# Side-chain replacements in a minibinder against ribosomal protein uL10

The target is large ribosomal subunit protein uL10 from Planctomycetota, or possibly one domain of it.

Target sequence: MSKPVKEYITNDLKSRWDGVSDALLVDVAELEANDTVALRKQLREKSIHLLVVKNSLARRATEGTSLGPAFEGLGGTTAVVWGAEDIVSLAKEVTKLADGKDFEKFETKGGVMDGAKLSPEEVKQVSKWPSRTEQLSMLMGQILSPGATLSGQLLAGGANLASQVKQISEKEEE

Starting minibinder: SRKFMKILREEEKEYKKIARKAKKASPSERKKLARERMKMDRKYKRKIEKEAKKGSKKEKKVARPILLQFLFHLYVMKTFLQ

All structures and binding outcomes here are computed predictions rather than measurements.

## Round 1: R30Q/Q69N/V76M

R30Q/Q69N/V76M may leave predicted potency about equal to that of the starting design, which remains the best design so far. In binder helix 2, Arg30 hydrogen-bonds to target Ser151, whereas Gln30 bonds to the backbone of target Pro146 and meets Leu150. In helix 3, Asn69 keeps the contact with target Leu161, and Met76 trades target Leu154 for Gln135. The exchanges appear to balance.

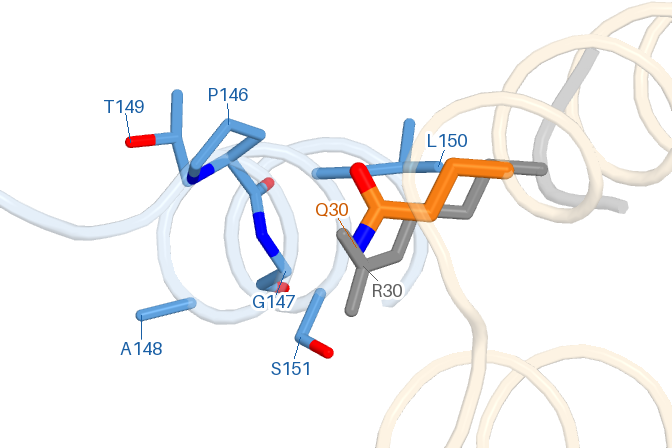
R30Q beside target residues Pro146 to Ser151, with the old side chain gray, the new one orange and the target blue. In every panel, a dashed line is a polar contact in that particular model; the description keeps to bonds found in a majority of the models.

## Round 2: R64Y

R64Y is predicted to impair binding severely. Arg64, in binder helix 3, forms a salt bridge with target Glu122 and a hydrogen bond to the backbone of target Lys117. With tyrosine there, the binder cannot be placed reliably, which suggests that the long, positively charged arginine is an anchor.

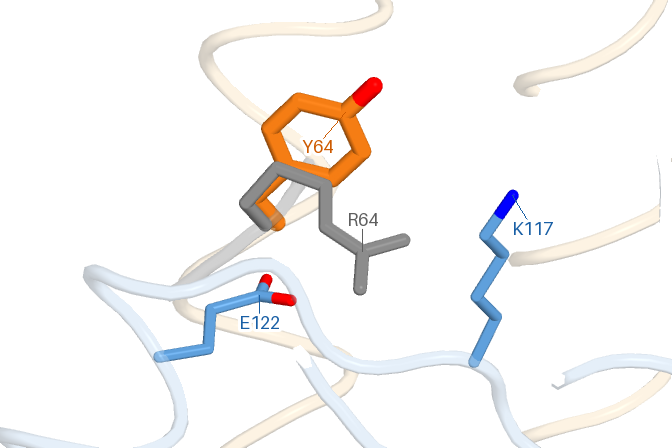
R64Y with target Lys117 and Glu122.

## Round 3: I66D/F72L/Y75H

Between the best design so far and I66D/F72L/Y75H, the better predicted binder is the former, by far. In helix 3, binder Ile66 rests against target Val165 and Phe72 against target Trp129. Binder Tyr75 lies among target Val88, Met113 and Trp129 and hydrogen-bonds to Asp86. The variant has no dependable binding mode. Lost nonpolar surface is a plausible cause, but no single replacement can be blamed.

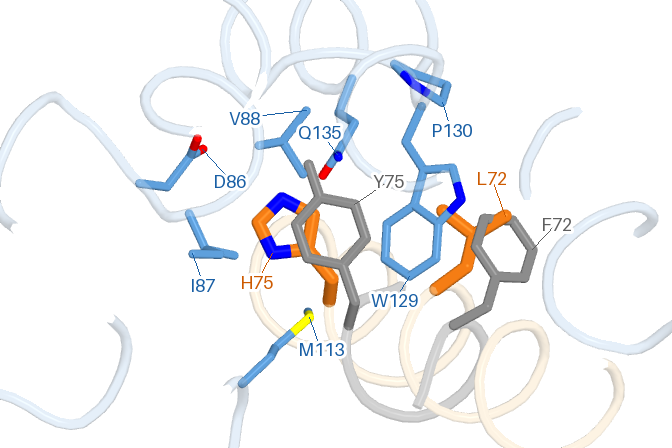
Y75H and F72L near target Asp86, Val88, Met113 and Trp129.

## Round 4: F72D

Versus the best design so far, F72D is predicted to be the weaker binder. Binder Asp72 still reaches target Trp129, but a small, charged carboxylate is probably a poor substitute for a phenyl ring against the broad face of tryptophan.

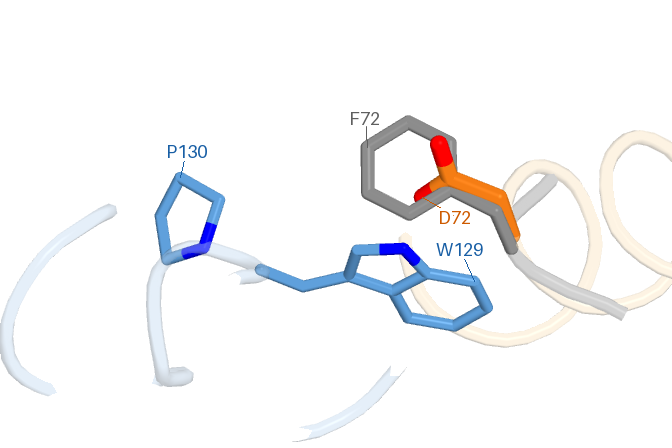
F72D beside target Trp129 and Pro130.

## Round 5: R30K/F72L/L74M

R30K/F72L/L74M may make the binder less potent, according to the prediction. Binder Lys30 loses arginine's hydrogen bond to target Ser151 and only grazes that region. Leu72 still meets target Trp129, with a smaller side chain, while Met74 in helix 3 brushes target Asp114 as leucine does. Binder His73 also loses touch with target Gly157. These effects cannot be separated.

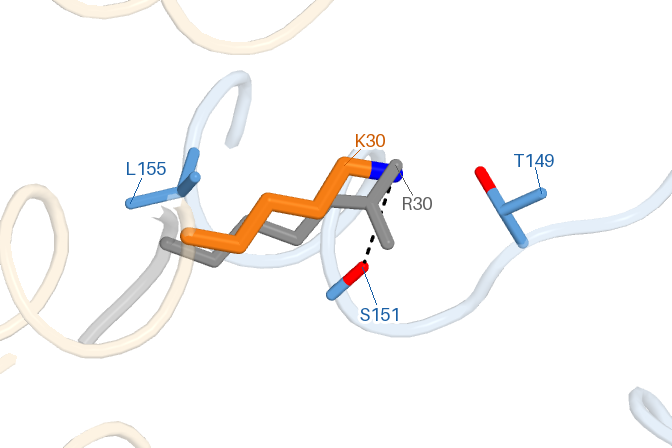
R30K near target Thr149, Ser151 and Leu155.

## Round 6: M5N/R30Q/R42L

M5N/R30Q/R42L probably makes little difference to predicted binding. In binder helix 1, Asn5 gives up methionine's contacts with target Val165 and Lys166. In helix 2, Gln30 preserves the hydrogen bond to target Ser151, but Leu42 loses the salt bridge to target Asp114. The binder shifts, and its Thr79 gains a hydrogen bond to target Gln135. Neither Met5 nor Arg42 seems indispensable.

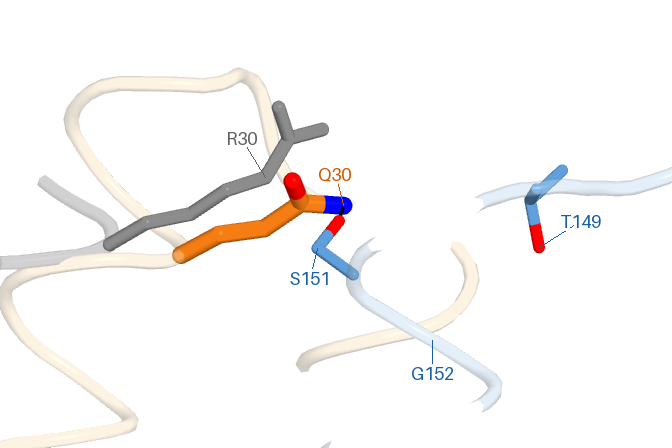
R30Q with target Thr149, Ser151 and Gly152.

## Round 7: F72Y

Of the best design so far and F72Y, neither is clearly the better predicted binder. Binder Tyr72 keeps an aromatic ring against target Trp129, and the added hydroxyl seems to be accommodated. Elsewhere, binder Thr79 gains a hydrogen bond to target Gln135 as His73 loses contact with target Leu161.

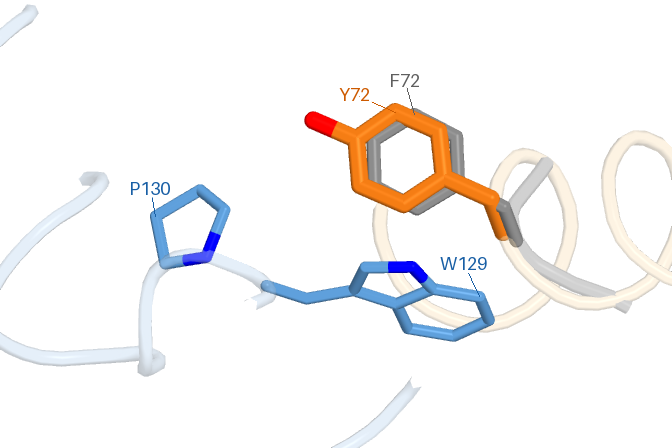
F72Y beside target Trp129 and Pro130.

## Round 8: K23Q/F72R/F80M

Versus the best design so far, K23Q/F72R/F80M is expected to bind about equally well. Gln23, in binder helix 1, skims target Leu155, where lysine has no lasting contact. In helix 3, Met80 meets target Leu139 and Leu150 in place of Ser151 and Leu154. Binder Arg72 stays against target Trp129. Its flat guanidinium group can stack on aromatic rings, which may explain why this charge is tolerated when aspartate's is not.

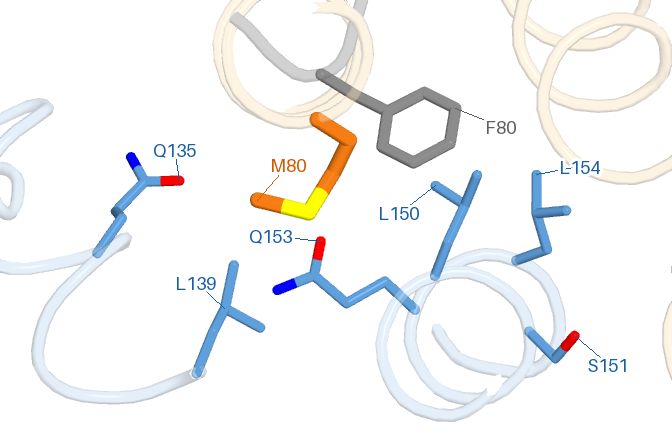
F80M among target Leu139, Leu150, Ser151 and Leu154.

## Round 9: K16R

K16R may leave the binder about as potent as the best design so far in the prediction. At this helix 1 position, neither lysine nor arginine engages the target steadily, and the charge is conserved, so little change is unsurprising.

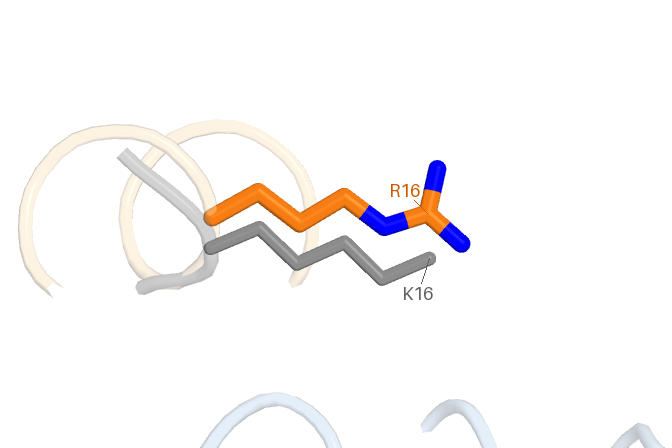
K16R, with the old binder laid onto the new pose and no target residue close enough to draw.

## Round 10: R64Y/K78Y/Q82D

R64Y/K78Y/Q82D is expected to weaken binding drastically. It removes the salt bridges from binder Arg64 to target Glu122 and from binder Lys78, also in helix 3, to target Asp114. The terminal Gln82 it replaces only brushes target Arg132. No trustworthy complex emerges, but R64Y does that alone, so the other replacements cannot be judged.

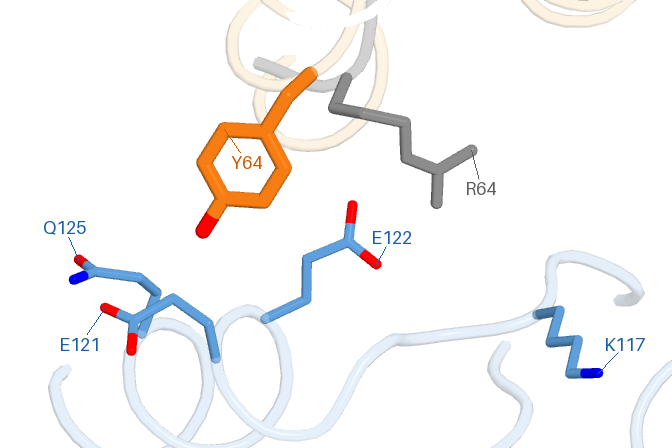
R64Y near target Lys117, Glu121, Glu122 and Gln125.

## Round 11: E49M

Of the best design so far and E49M, the better predicted binder is the variant, which is carried forward. Glu49, in binder helix 2, hardly reaches target Ala116, whereas methionine settles against it. A flexible, nonpolar side chain probably suits alanine's methyl group better, and it removes a negative charge near target Asp114. Binder Lys45 gains a salt bridge to that aspartate, Leu74 closes against it, and Tyr75 gains a hydrogen bond to target Gln135.

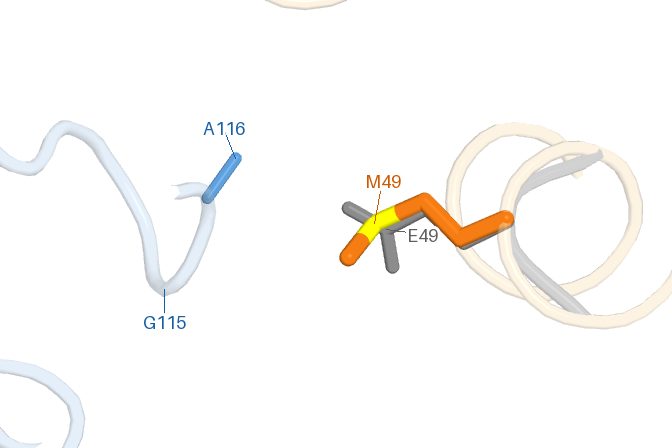
E49M beside target Gly115 and Ala116, with the old binder laid onto the new pose.

## Round 12: R42M/R64T/L71F

Versus the best design so far, now carrying E49M, R42M/R64T/L71F is predicted to be a much weaker binder. Its position on the target is uncertain. The replacements remove the salt bridges of binder Arg42 and Arg64 and enlarge Leu71, which fits against target Met113 and Ala116 from helix 3. Losing Arg42 is tolerated in round 6, so suspicion falls on the lost Arg64 anchor and possible crowding at 71.

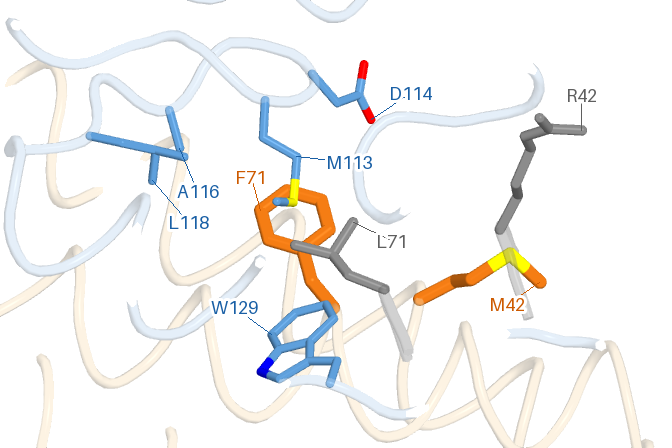
L71F and R42M near target Met113, Asp114, Ala116 and Leu118.

## Round 13: E12D/Y75V/V76I

E12D/Y75V/V76I may render the binder far less potent, and the prediction finds no convincing complex. Before replacement, binder Glu12 in helix 1 has no stable contact, and Val76 only grazes target Gln135. Binder Tyr75, however, touches target Asp86, Val88, Trp129 and Gln135. Valine may be too short to fill that space, though its effect is not isolated.

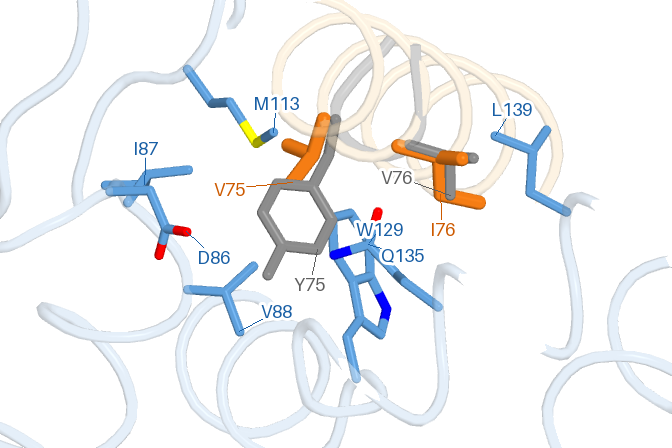
Y75V and V76I near target Asp86, Val88, Trp129 and Gln135, with the variant laid onto the earlier design's pose.

## Round 14: I66T/L71F/L74K

I66T/L71F/L74K probably impairs binding greatly, leaving no reliable modelled placement. Binder Ile66 has no persistent contact in the best design so far, while Leu71 meets target Met113 and Ala116, and Leu74 meets target Asp114. Lys74 might seem a natural partner for that aspartate, but the combination fares poorly. L71F recurs from round 12, hinting at limited room without proving it.

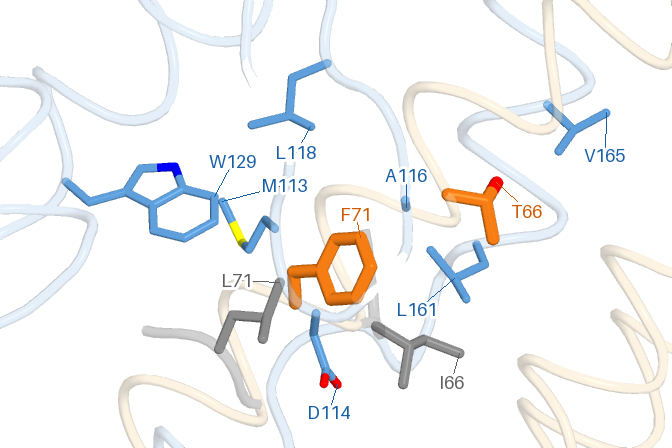
L71F and I66T near target Met113, Ala116, Leu161 and Val165.

## Round 15: V76M

Between the best design so far and V76M, the prediction favors neither. The longer methionine lies against target Gln135 and Leu154, while valine only skims Gln135. Binder Gln82 gains contact with target Arg132, but Leu74 loses target Asp114. Extra reach alone brings no clear benefit.

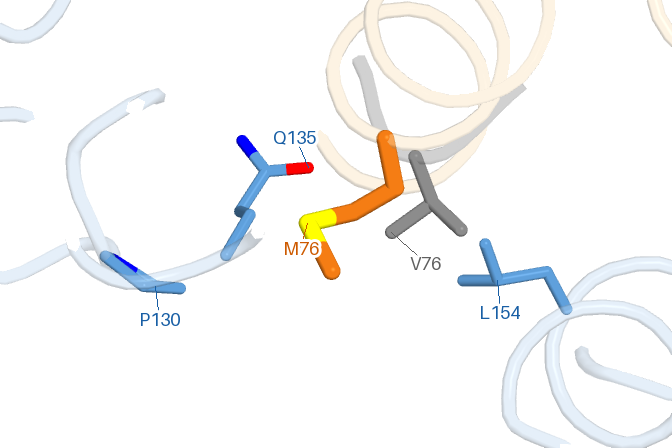
V76M near target Pro130, Gln135 and Leu154, with the old binder laid onto the new pose.

## Round 16: F72W

Versus the best design so far, F72W is probably an equally good binder in the model. Like phenylalanine, binder Trp72 contacts target Trp129 and Pro130. The binder shifts, and its Tyr75 loses the hydrogen bond to target Gln135. The site seems to accept a larger ring without rewarding it.

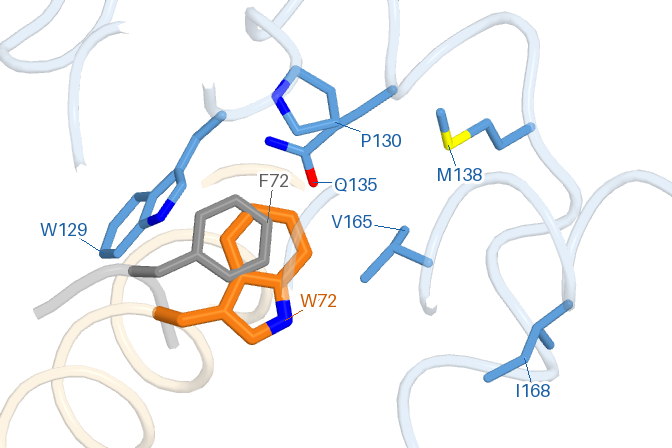
F72W near target Trp129, Pro130, Gln135 and Met138.

## Round 17: L74I/Y75L/V76M

L74I/Y75L/V76M may render the binder more potent, by prediction, and it becomes the best design so far. Binder Ile74 keeps the contact with target Asp114. Leu75 holds target Trp129 and Gln135 but gives up Asp86, Val88 and tyrosine's hydrogen bond. Binder Met76 reaches target Gln135 and Leu139, while Thr79 gains Leu139 and Leu68 gains Trp129.

Helix 3 may now seat better on this largely nonpolar surface. V76M is neutral alone, so the gain presumably needs at least one of the other replacements.

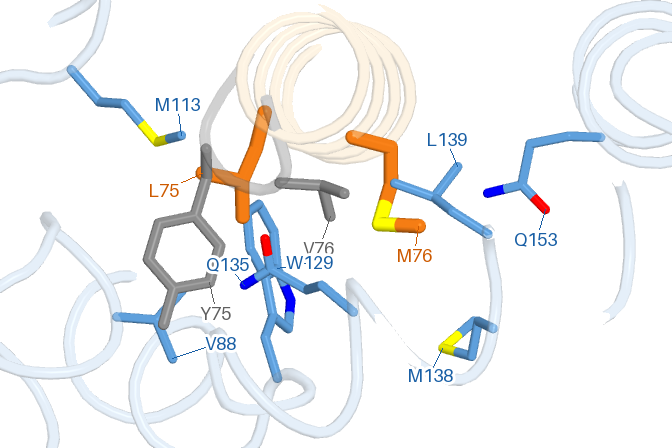
Y75L and V76M near target Trp129, Gln135, Met138 and Leu139.

## Round 18: K23E

K23E is predicted to impair binding sharply, with no credible arrangement of the complex. Binder Lys23 only lightly touches target Pro146 and Ser151, so its contacts do not explain the loss. Glutamine is tolerated here in round 8, which suggests that the negative charge matters more than the missing lysine.

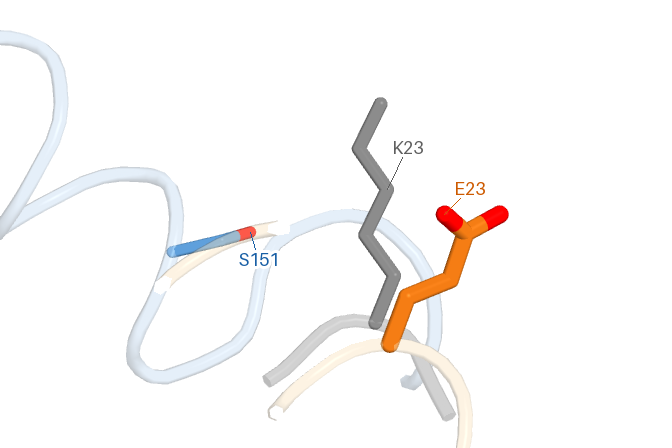
K23E near target Ser151, with the variant laid onto the earlier design's pose.

## The final design and what the target favors

The best design overall carries E49M/L74I/Y75L/V76M. It is predicted to bind far better than the starting design, with a confidently modelled interface.

Final sequence: SRKFMKILREEEKEYKKIARKAKKASPSERKKLARERMKMDRKYKRKIMKEAKKGSKKEKKVARPILLQFLFHILMMKTFLQ

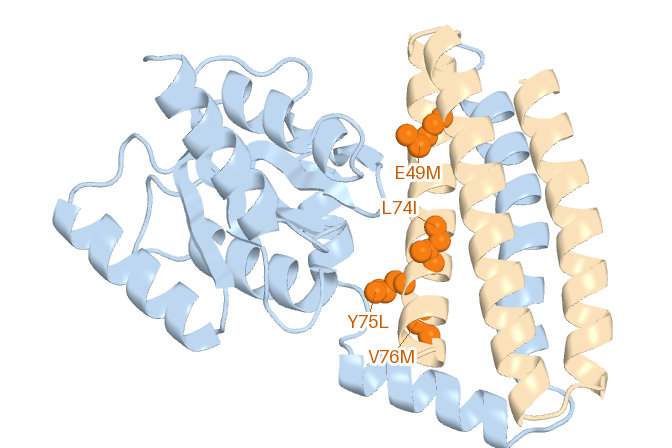
The final complex, with the target pale blue, the binder pale orange and the side chains that differ from the start as orange spheres.

The predictions favor an interface carried by binder helix 3, with Arg64 anchored to target Glu122 and the Lys117 backbone. Binder Arg42, Lys45 and Lys78 offer further positive charge to target Asp114, although Arg42 appears dispensable.

Nonpolar side chains supply much of the rest. Binder Met49 and Leu71 cover target Ala116, while Met5, Leu8, Ile66 and Phe70 line the target helix bearing Leu161 and Val165. Binder position 72 favors a large side chain with a flat group against target Trp129: phenylalanine, tyrosine, tryptophan or, in one combination, arginine. Ile74, Leu75 and Met76 are favored as a set, facing target Asp114, Trp129, Gln135 and Leu139.

The predictions argue most directly against tyrosine in place of binder Arg64, aspartate at 72 and glutamate at 23. Polar residues at 66, phenylalanine at 71, leucine at 72, and histidine or valine at 75 also warrant caution, though that evidence comes only from combined replacements.